# Sequence changes in a nanobody designed against a 4VR domain-containing protein

The target was a 4-vinyl reductase (4VR) domain-containing protein from a Poribacteria bacterium.

Target sequence: MVVKPEQIGKPKRATLGYDVPVTLIRLTLLSLEEILEENAPLTLQMLGRSIGRSLGATTIDDIPRILAEMKIGLGKITRNSEDMLTIRLMECVGCSGMQDYNESISQFERGLLAGALEAASGSTVSIKETKCCTQGHGFCEFEAVLMK

Starting nanobody, numbered sequentially: QVQLQESGGGLVQAGGSLRLSCAASGGVSFPLIWGWFRQAPGKEREFVAASDLLLDSTYYADSVRGRFTISRDNAKNTVYLEMNSLKPEDTAVYYCAAEGVVKRGGYLYIDDFFWGQGTQVTVSS

Structure prediction before any mutation:
Amino acid sequence: MVVKPEQIGKPKRATLGYDVPVTLIRLTLLSLEEILEENAPLTLQMLGRSIGRSLGATTIDDIPRILAEMKIGLGKITRNSEDMLTIRLMECVGCSGMQDYNESISQFERGLLAGALEAASGSTVSIKETKCCTQGHGFCEFEAVLMK
Amino acid sequence: QVQLQESGGGLVQAGGSLRLSCAASGGVSFPLIWGWFRQAPGKEREFVAASDLLLDSTYYADSVRGRFTISRDNAKNTVYLEMNSLKPEDTAVYYCAAEGVVKRGGYLYIDDFFWGQGTQVTVSS
């Protein structure tokens, strides 16, 4: 469940550049939700975990930097205990600016953070969303349990 | 509602063995992450062992590695913790915990991590 760099290749985009708008990513996620119907929340979390692991973080502290570099969001991680973390994510590529809570997007974001943590820590990770940006917070918030 | 029921705890002599069981019911068909934590009096709850189906891997705390084995029986929707070479330091309440696929409102989700009520293990010297 890890995509390697050689599978991505090195696209040559001299005119358009390497970046794409948030709209394209969001259309992709919302279109997958429509196609997948009742399987969408589960499938999008699994997709998120694959992407998160593929980002290749080697330490937990690298995760906010990598998320920002990939323009996925602005992350802040707070360690609550040896096994428990709180993650706050602002400017989320999946949900920022959406008016209503979307479970499939939430599951995607949960998966992405869990996958990044798994790669960074060598543990298995359980994660839940405790706050959503669509509820007026300006951020999403998650709690993670690490099992190493 | 999802429920986890631990069993198999008890009193055992140091050096002995014990097998804990945890059965899942109430809508969790295939726990993706299934594990054990423990809490000794006056201490924080600590991780013991976990099985992760997505990663096809098992995980063990350093204090139990080589002595404890986690396994599953999918037909019985049950996880086990085989505890060998028990030490007085293993005395604790052992909690089963799981994260798995649930169906809610017609949709499939990976739900929040949930906990059993615990079973006491006492290792006497």
């Amino acid at each position: 469940m890890v995509v390697k760099p050689e599978q991505i290749g090195k696209p040559k985009r001299a005119t358009l550049g390497y970046d794409v708008p948030v709209t394209l990513i969001r259309l992709t996620l919302l279109s997958l939700e429509e196609i997948l119907e009742e399987n969408a929340p589960l499938t999008l979390q699994m997709l998120g975990r694959s992407i998160g692991r593929s980002l290749g973080a080697t330490t937990i502290d690298d995760i906010p930097r990598i998320l920002a570099e990939m323009k996925i969001g602005l992350g802040k991680i707070t360690r609550n205990s040896e096994d428990m973390l709180t993650i706050r994510l602002m400017e989320c590529v999946g949900c920022s600016g959406m008016q209503d809570y979307n479970e499939s997007i939430s599951q995607f974001e949960r998966g992405l953070l869990a996958g990044a943590l798994e790669a960074a820590s060598g543990s298995t990770v359980s994660i839940k969303e405790t706050k959503c940006c669509t509820q007026g917070h300006g951020f999403c918030e998650f709690e993670a349990v690490l099992m190493k | 509602q999802v429920q986890l029921q631990e069993s198999g705890g008890g009193l055992v002599q140091a050096g002995g063995s014990l097998r804990l069981s945890c059965a899942a019911s109430g809508g969790v068909s295939f726990p993706l992450i299934w594990g054990w934590f423990r809490q000794a009096p006056g201490k924080e709850r600590e991780f013991v062992a976990a099985s992760d189906l997505l990663l096809d891997s098992t995980y063990y705390a350093d204090s139990v590695r080589g002595r404890f084995t986690i396994s599953r029986d999918n037909a019985k929707n049950t996880v086990y913790l085989e505890m060998n070479s028990l030490k007085p330091e293993d005395t604790a309440v052992y909690y089963c915990a799981a994260e798995g696929v649930v169906k809610r409102g017609g949709y499939l989700y990976i739900d929040d991590f949930f906990w059993g009520q615990g079973t006491q293990v006492t290792v006497s010297s």

All structures and outcomes described here were predicted by computation, and none came from an assay.

(1) The CDR3 mutant I110P was expected to be a much weaker binder than the starting design, which remained the parent. I110 had rested against target L42 and Q45, with a backbone hydrogen bond to target R110. The mutant could not be placed reliably, so the cause was unclear.

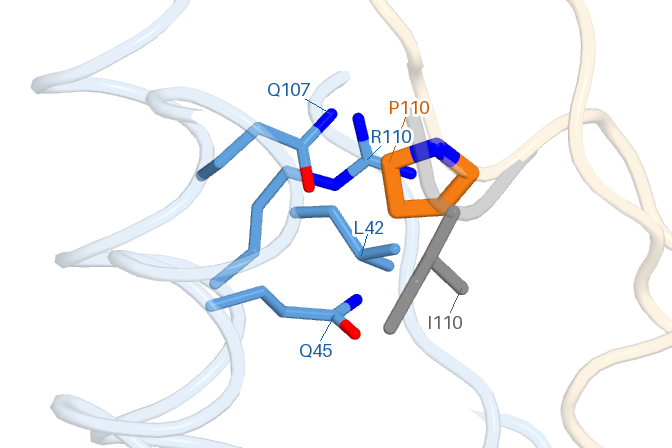
I110P beside target L42, Q45, Q107 and R110, with the old side chain gray, the new one orange and target residues blue. Only one of the repeated predictions is pictured each time, with dashes for its possible hydrogen bonds; the text counts only contacts that most of the models share.

(2) Y107E, in CDR3, underperformed the parent in silico. The tyrosine had lain against target E37, E38 and P41, and the mutant had no dependable pose. A glutamate may have been repelled by this acidic patch.

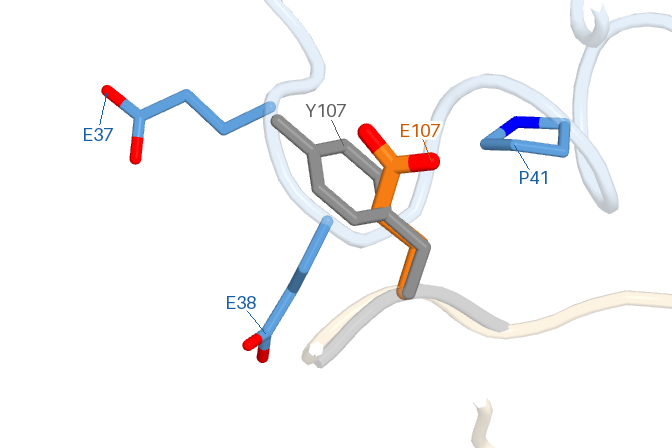
Y107E with target E37, E38 and P41.

(3) With Y109N in CDR3, the nanobody was expected to be a weaker binder. Y109 had covered target P41 and E103. The mutant's placement was uncertain, but asparagine was plausibly too short to cover the same surface.

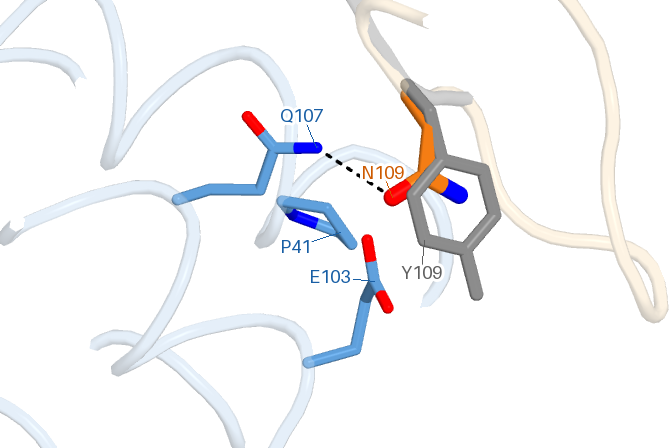
Y109N with target P41, E103 and Q107.

(4) The CDR3 change G106S probably underperformed in silico and was not kept. G106 had only grazed target E38, and no reliable complex emerged with serine. So slight a contact did not explain the result.

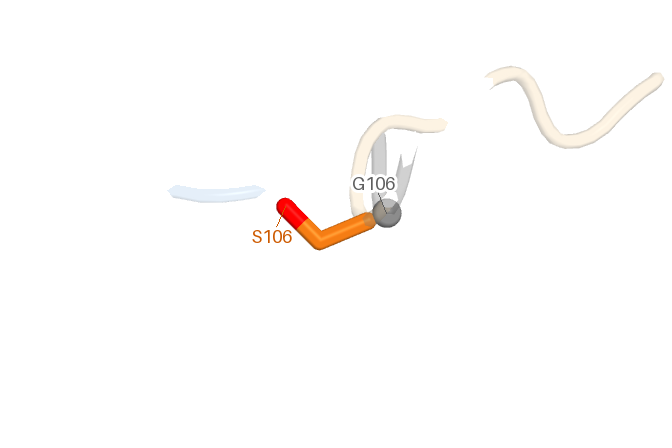
G106S, with no target residue near enough to be drawn.

(5) L55D, in CDR2, underperformed by a wide margin in silico. The leucine had lightly touched target R53, E118 and T124. Although the mutant's pose was unresolved, a negative charge may have been costly near target E118, which already lay close to binder D52.

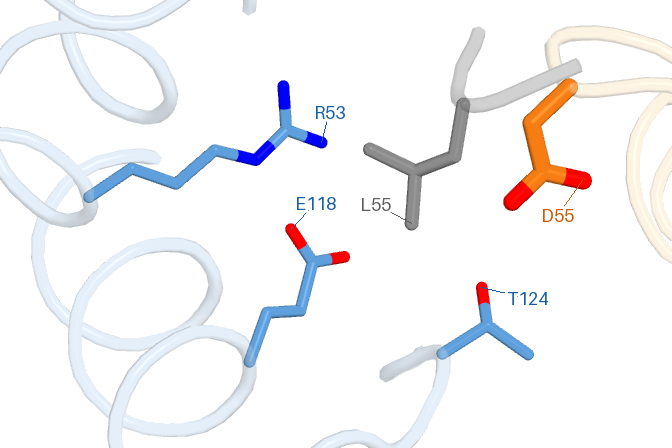
L55D with target R53, E118 and T124.

(6) Y107R, in CDR3, was expected to be a stronger binder and became the parent. Arginine gave up the tyrosine's packing against target E37 but kept that against E38 and P41. It added a salt bridge to target E33 and a hydrogen bond to target S104. Together with Y107E, this suggested that the acidic patch favored a long, positively charged side chain.

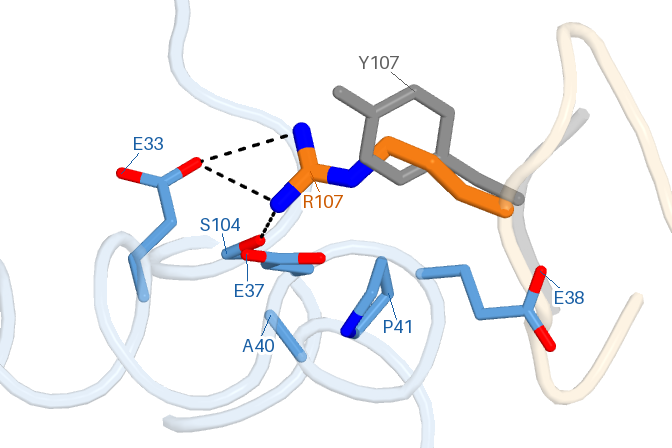
Y107R with target E33, E37, E38, P41 and S104.

(7) A much weaker binder was expected from the CDR3 change E99L. The glutamate had formed a salt bridge with target R49 and a hydrogen bond with target S126. Leucine can make neither, which may explain why the mutant found no convincing pose against this polar site.

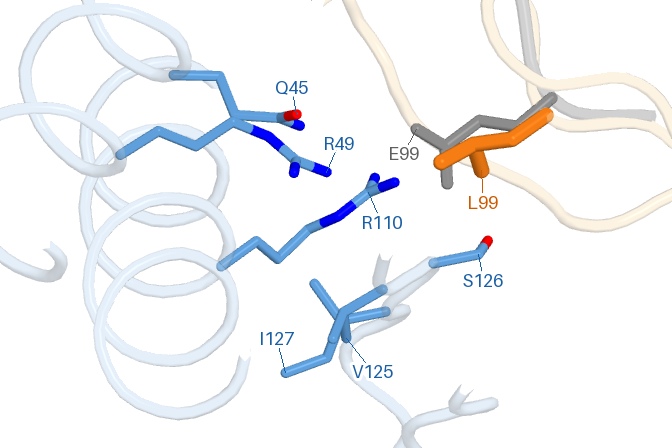
E99L laid onto the parent's pose, with target Q45, R49, R110 and S126.

(8) I110P, now made in the parent carrying R107, again underperformed heavily in silico. The isoleucine had contacted target L42 and Q45, with backbone hydrogen bonds to target Q107 and R110. There was no trustworthy mutant structure to show which contacts suffered.

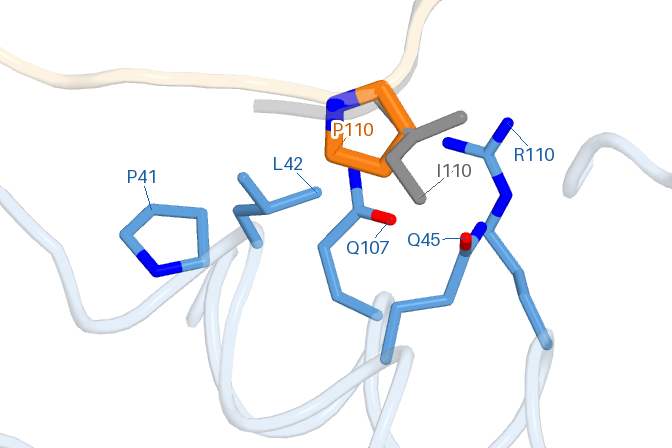
I110P with target P41, L42, Q45, Q107 and R110.

(9) The mutant combining F30G in CDR1 with I110P in CDR3 was expected to be a far weaker binder. F30 had made no consistent target contact, whereas I110 had met target L42, Q45, Q107 and R110. The pose was again uncertain. Because I110P alone had already done badly, the effect of F30G could not be judged.

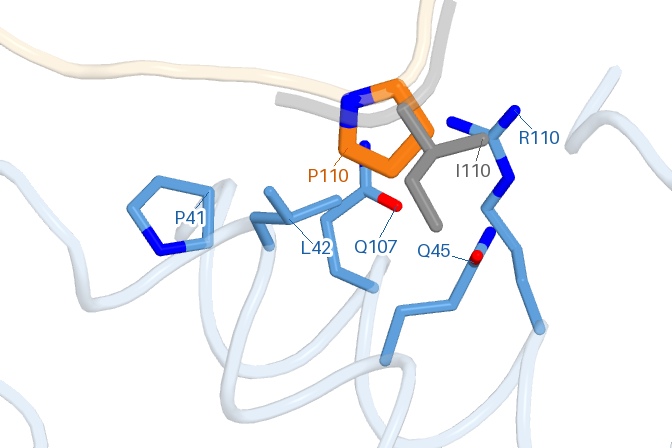
I110P in the double mutant, with target P41, L42, Q45, Q107 and R110.

(10) I110N also greatly underperformed the parent in silico. Asparagine hydrogen-bonded to target Q45 and kept the backbone bond to target R110, which also gained a salt bridge from binder E99. However, the packing against target L42 and the backbone bond to target Q107 disappeared. New polar contacts apparently could not replace a nonpolar side chain beside that leucine.

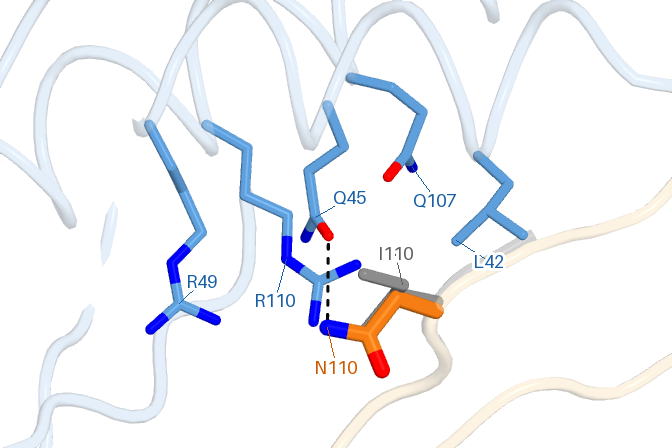
I110N with target L42, Q45, R49, Q107 and R110.

(11) The CDR2 change L54Y outperformed the parent in silico and was carried forward. Leucine had only brushed target M46, while tyrosine lay against target R49 and hydrogen-bonded to target Q45. The longer aromatic side chain and its hydroxyl seemed to engage a helix that leucine had scarcely reached.

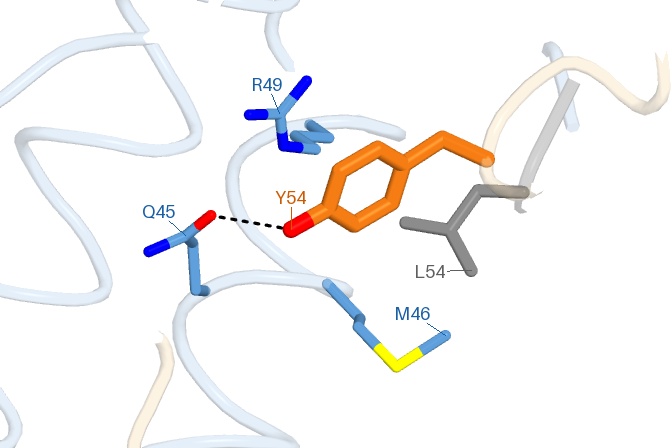
L54Y with target Q45, M46 and R49.

(12) I110P, made in the parent carrying Y54 and R107, was expected to be a stronger binder and was retained. Proline kept the packing against target L42 and Q45 and extended it to Q107. The backbone hydrogen bonds to target Q107 and R110 were absent, and binder V101 and L108 no longer packed against target L42. Only L54Y distinguished this mutant from mutant 8, so the benefit of proline depended on that change. Y54, which also touched target Q45, may have steadied the interface enough to accommodate a more rigid CDR3.

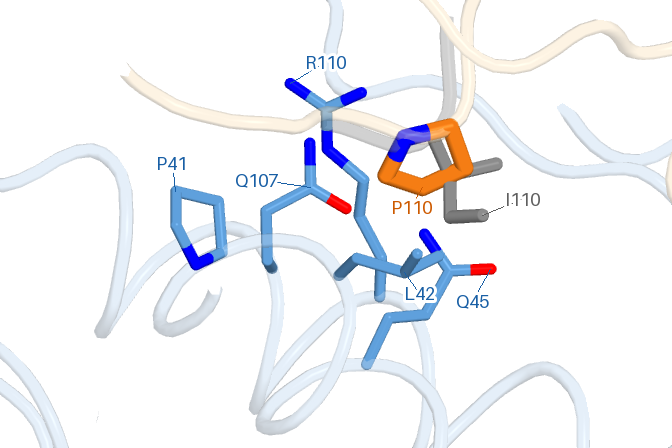
I110P in the Y54 background, with target P41, L42, Q45, Q107 and R110.

(13) Together, the CDR3 changes D112Y and F113Y underperformed severely in silico. Y112 still touched target K128 but lacked the aspartate's salt bridge to target R110, and Y113 lost the phenylalanine's contacts with target S126 and M147. Binder I33 also left target S126, although V101 returned to target L42. The lost charge, the added hydroxyl at 113 or both could have been responsible.

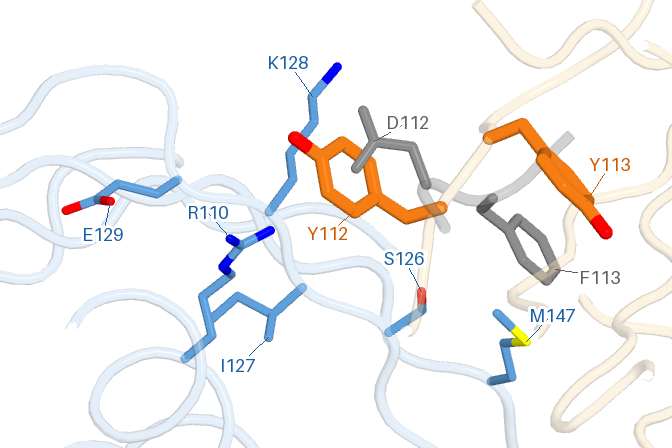
D112Y and F113Y with target R110, S126, K128 and M147.

(14) F113L, in CDR3, outperformed in silico and became the parent. Leucine preserved the contacts with target S126 and M147 and added V145, suggesting that a smaller, branched side chain fitted these strands better than a ring. Elsewhere, binder R45 formed a salt bridge with target D83. Target R110 gained a salt bridge from binder E99 and packing from binder P110.

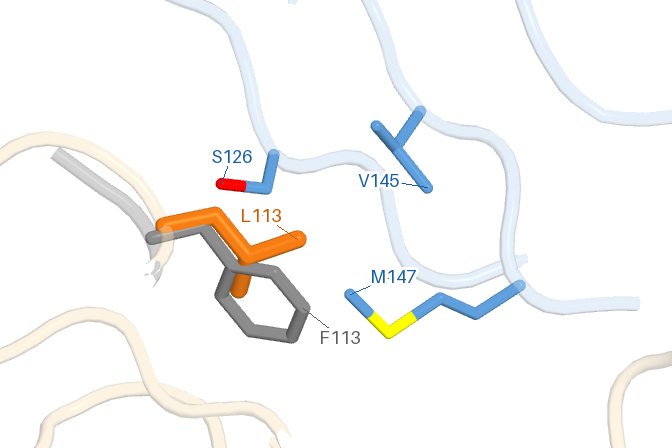
F113L with target S126, V145 and M147.

(15) The CDR3 mutant P110Y was expected to be a much weaker binder. Proline had nestled among target L42, Q45, Q107 and R110, with a backbone hydrogen bond to the last. Tyrosine gave no reliable pose and was probably too bulky for that space.

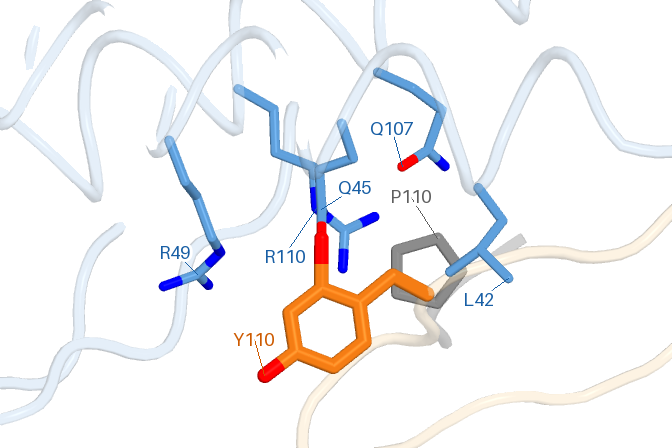
P110Y with target L42, Q45, R49, Q107 and R110.

(16) Y59S in CDR2 and Y109R in CDR3 jointly outperformed the parent in silico, and both were kept. Position 59 stayed peripheral, trading faint contacts with target G122 and T124 for one with M147. Y109 had leaned on target P41 and Q107, whereas arginine lay against P41 and E103 and formed a salt bridge with the latter. Binder V101 regained target L42, P110 its backbone bond to target Q107, and D112 its salt bridge to target R110. Salt bridges were lost from binder E99 to target R49 and R110, and from binder R104 to target E103. The new charge pair at 109 was a plausible cause of the gain, but neither change was tested alone.

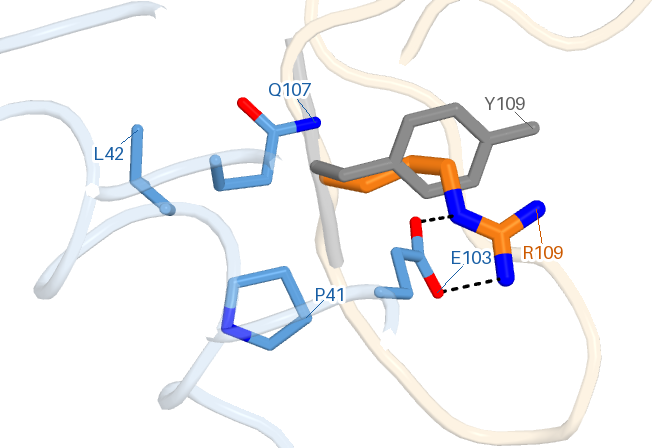
Y109R with target P41, L42, E103 and Q107.

(17) W34A in CDR1, combined with the CDR3 reversion R109Y, was expected to give a weaker binder and was discarded. Neither residue at 34 contacted the target consistently. Y109 still covered target P41 and E103, but the salt bridge to E103 passed to binder R104. Binder Y54 lost its packing against target Q45, P110 its backbone bond to target Q107, and D112 its salt bridge to target R110. This was consistent with a preference for arginine at 109, although removing the tryptophan may also have disturbed the nanobody's fold.

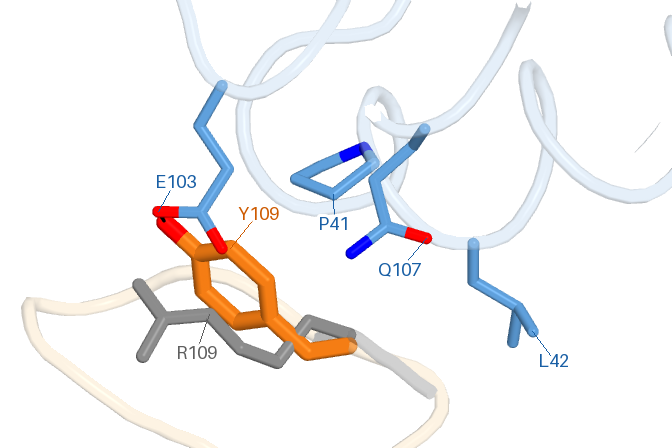
R109Y with target P41, L42, E103 and Q107.

The best design was mutant 16, which carried L54Y, Y59S, Y107R, Y109R, I110P and F113L. Its interface was confidently predicted, and it was expected to be a much stronger binder than the starting nanobody.

Final sequence: QVQLQESGGGLVQAGGSLRLSCAASGGVSFPLIWGWFRQAPGKEREFVAASDLYLDSTSYADSVRGRFTISRDNAKNTVYLEMNSLKPEDTAVYYCAAEGVVKRGGRLRPDDLFWGQGTQVTVSS

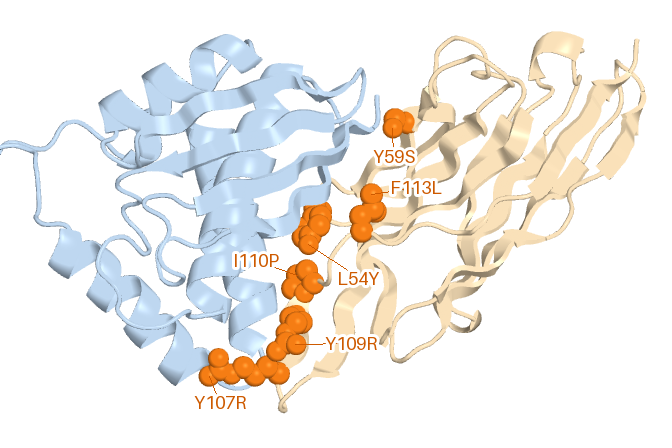
The final complex, with the target pale blue, the binder pale orange and side chains that differ from the start as orange spheres.

Overall, the predictions favored positive CDR3 side chains facing the target's acidic residues, with binder K103, R107 and R109 paired to target E38, E33 and E103, respectively. They also favored keeping acidic residues at binder 99 and 112, beside target S126 and R110. Tyrosine suited binder 54, against the target helix bearing Q45 and R49. Binder 110 called for a compact nonpolar residue against target L42, with proline favored only once Y54 was present. Leucine at binder 113 joined I33, F37, F47 and A50 in a hydrophobic cluster around target M147. The predictions disfavored negative charge at binder 55 or 107, leucine at 99, asparagine at 109 or 110, a bulky ring at 110, and paired tyrosines at 112 and 113.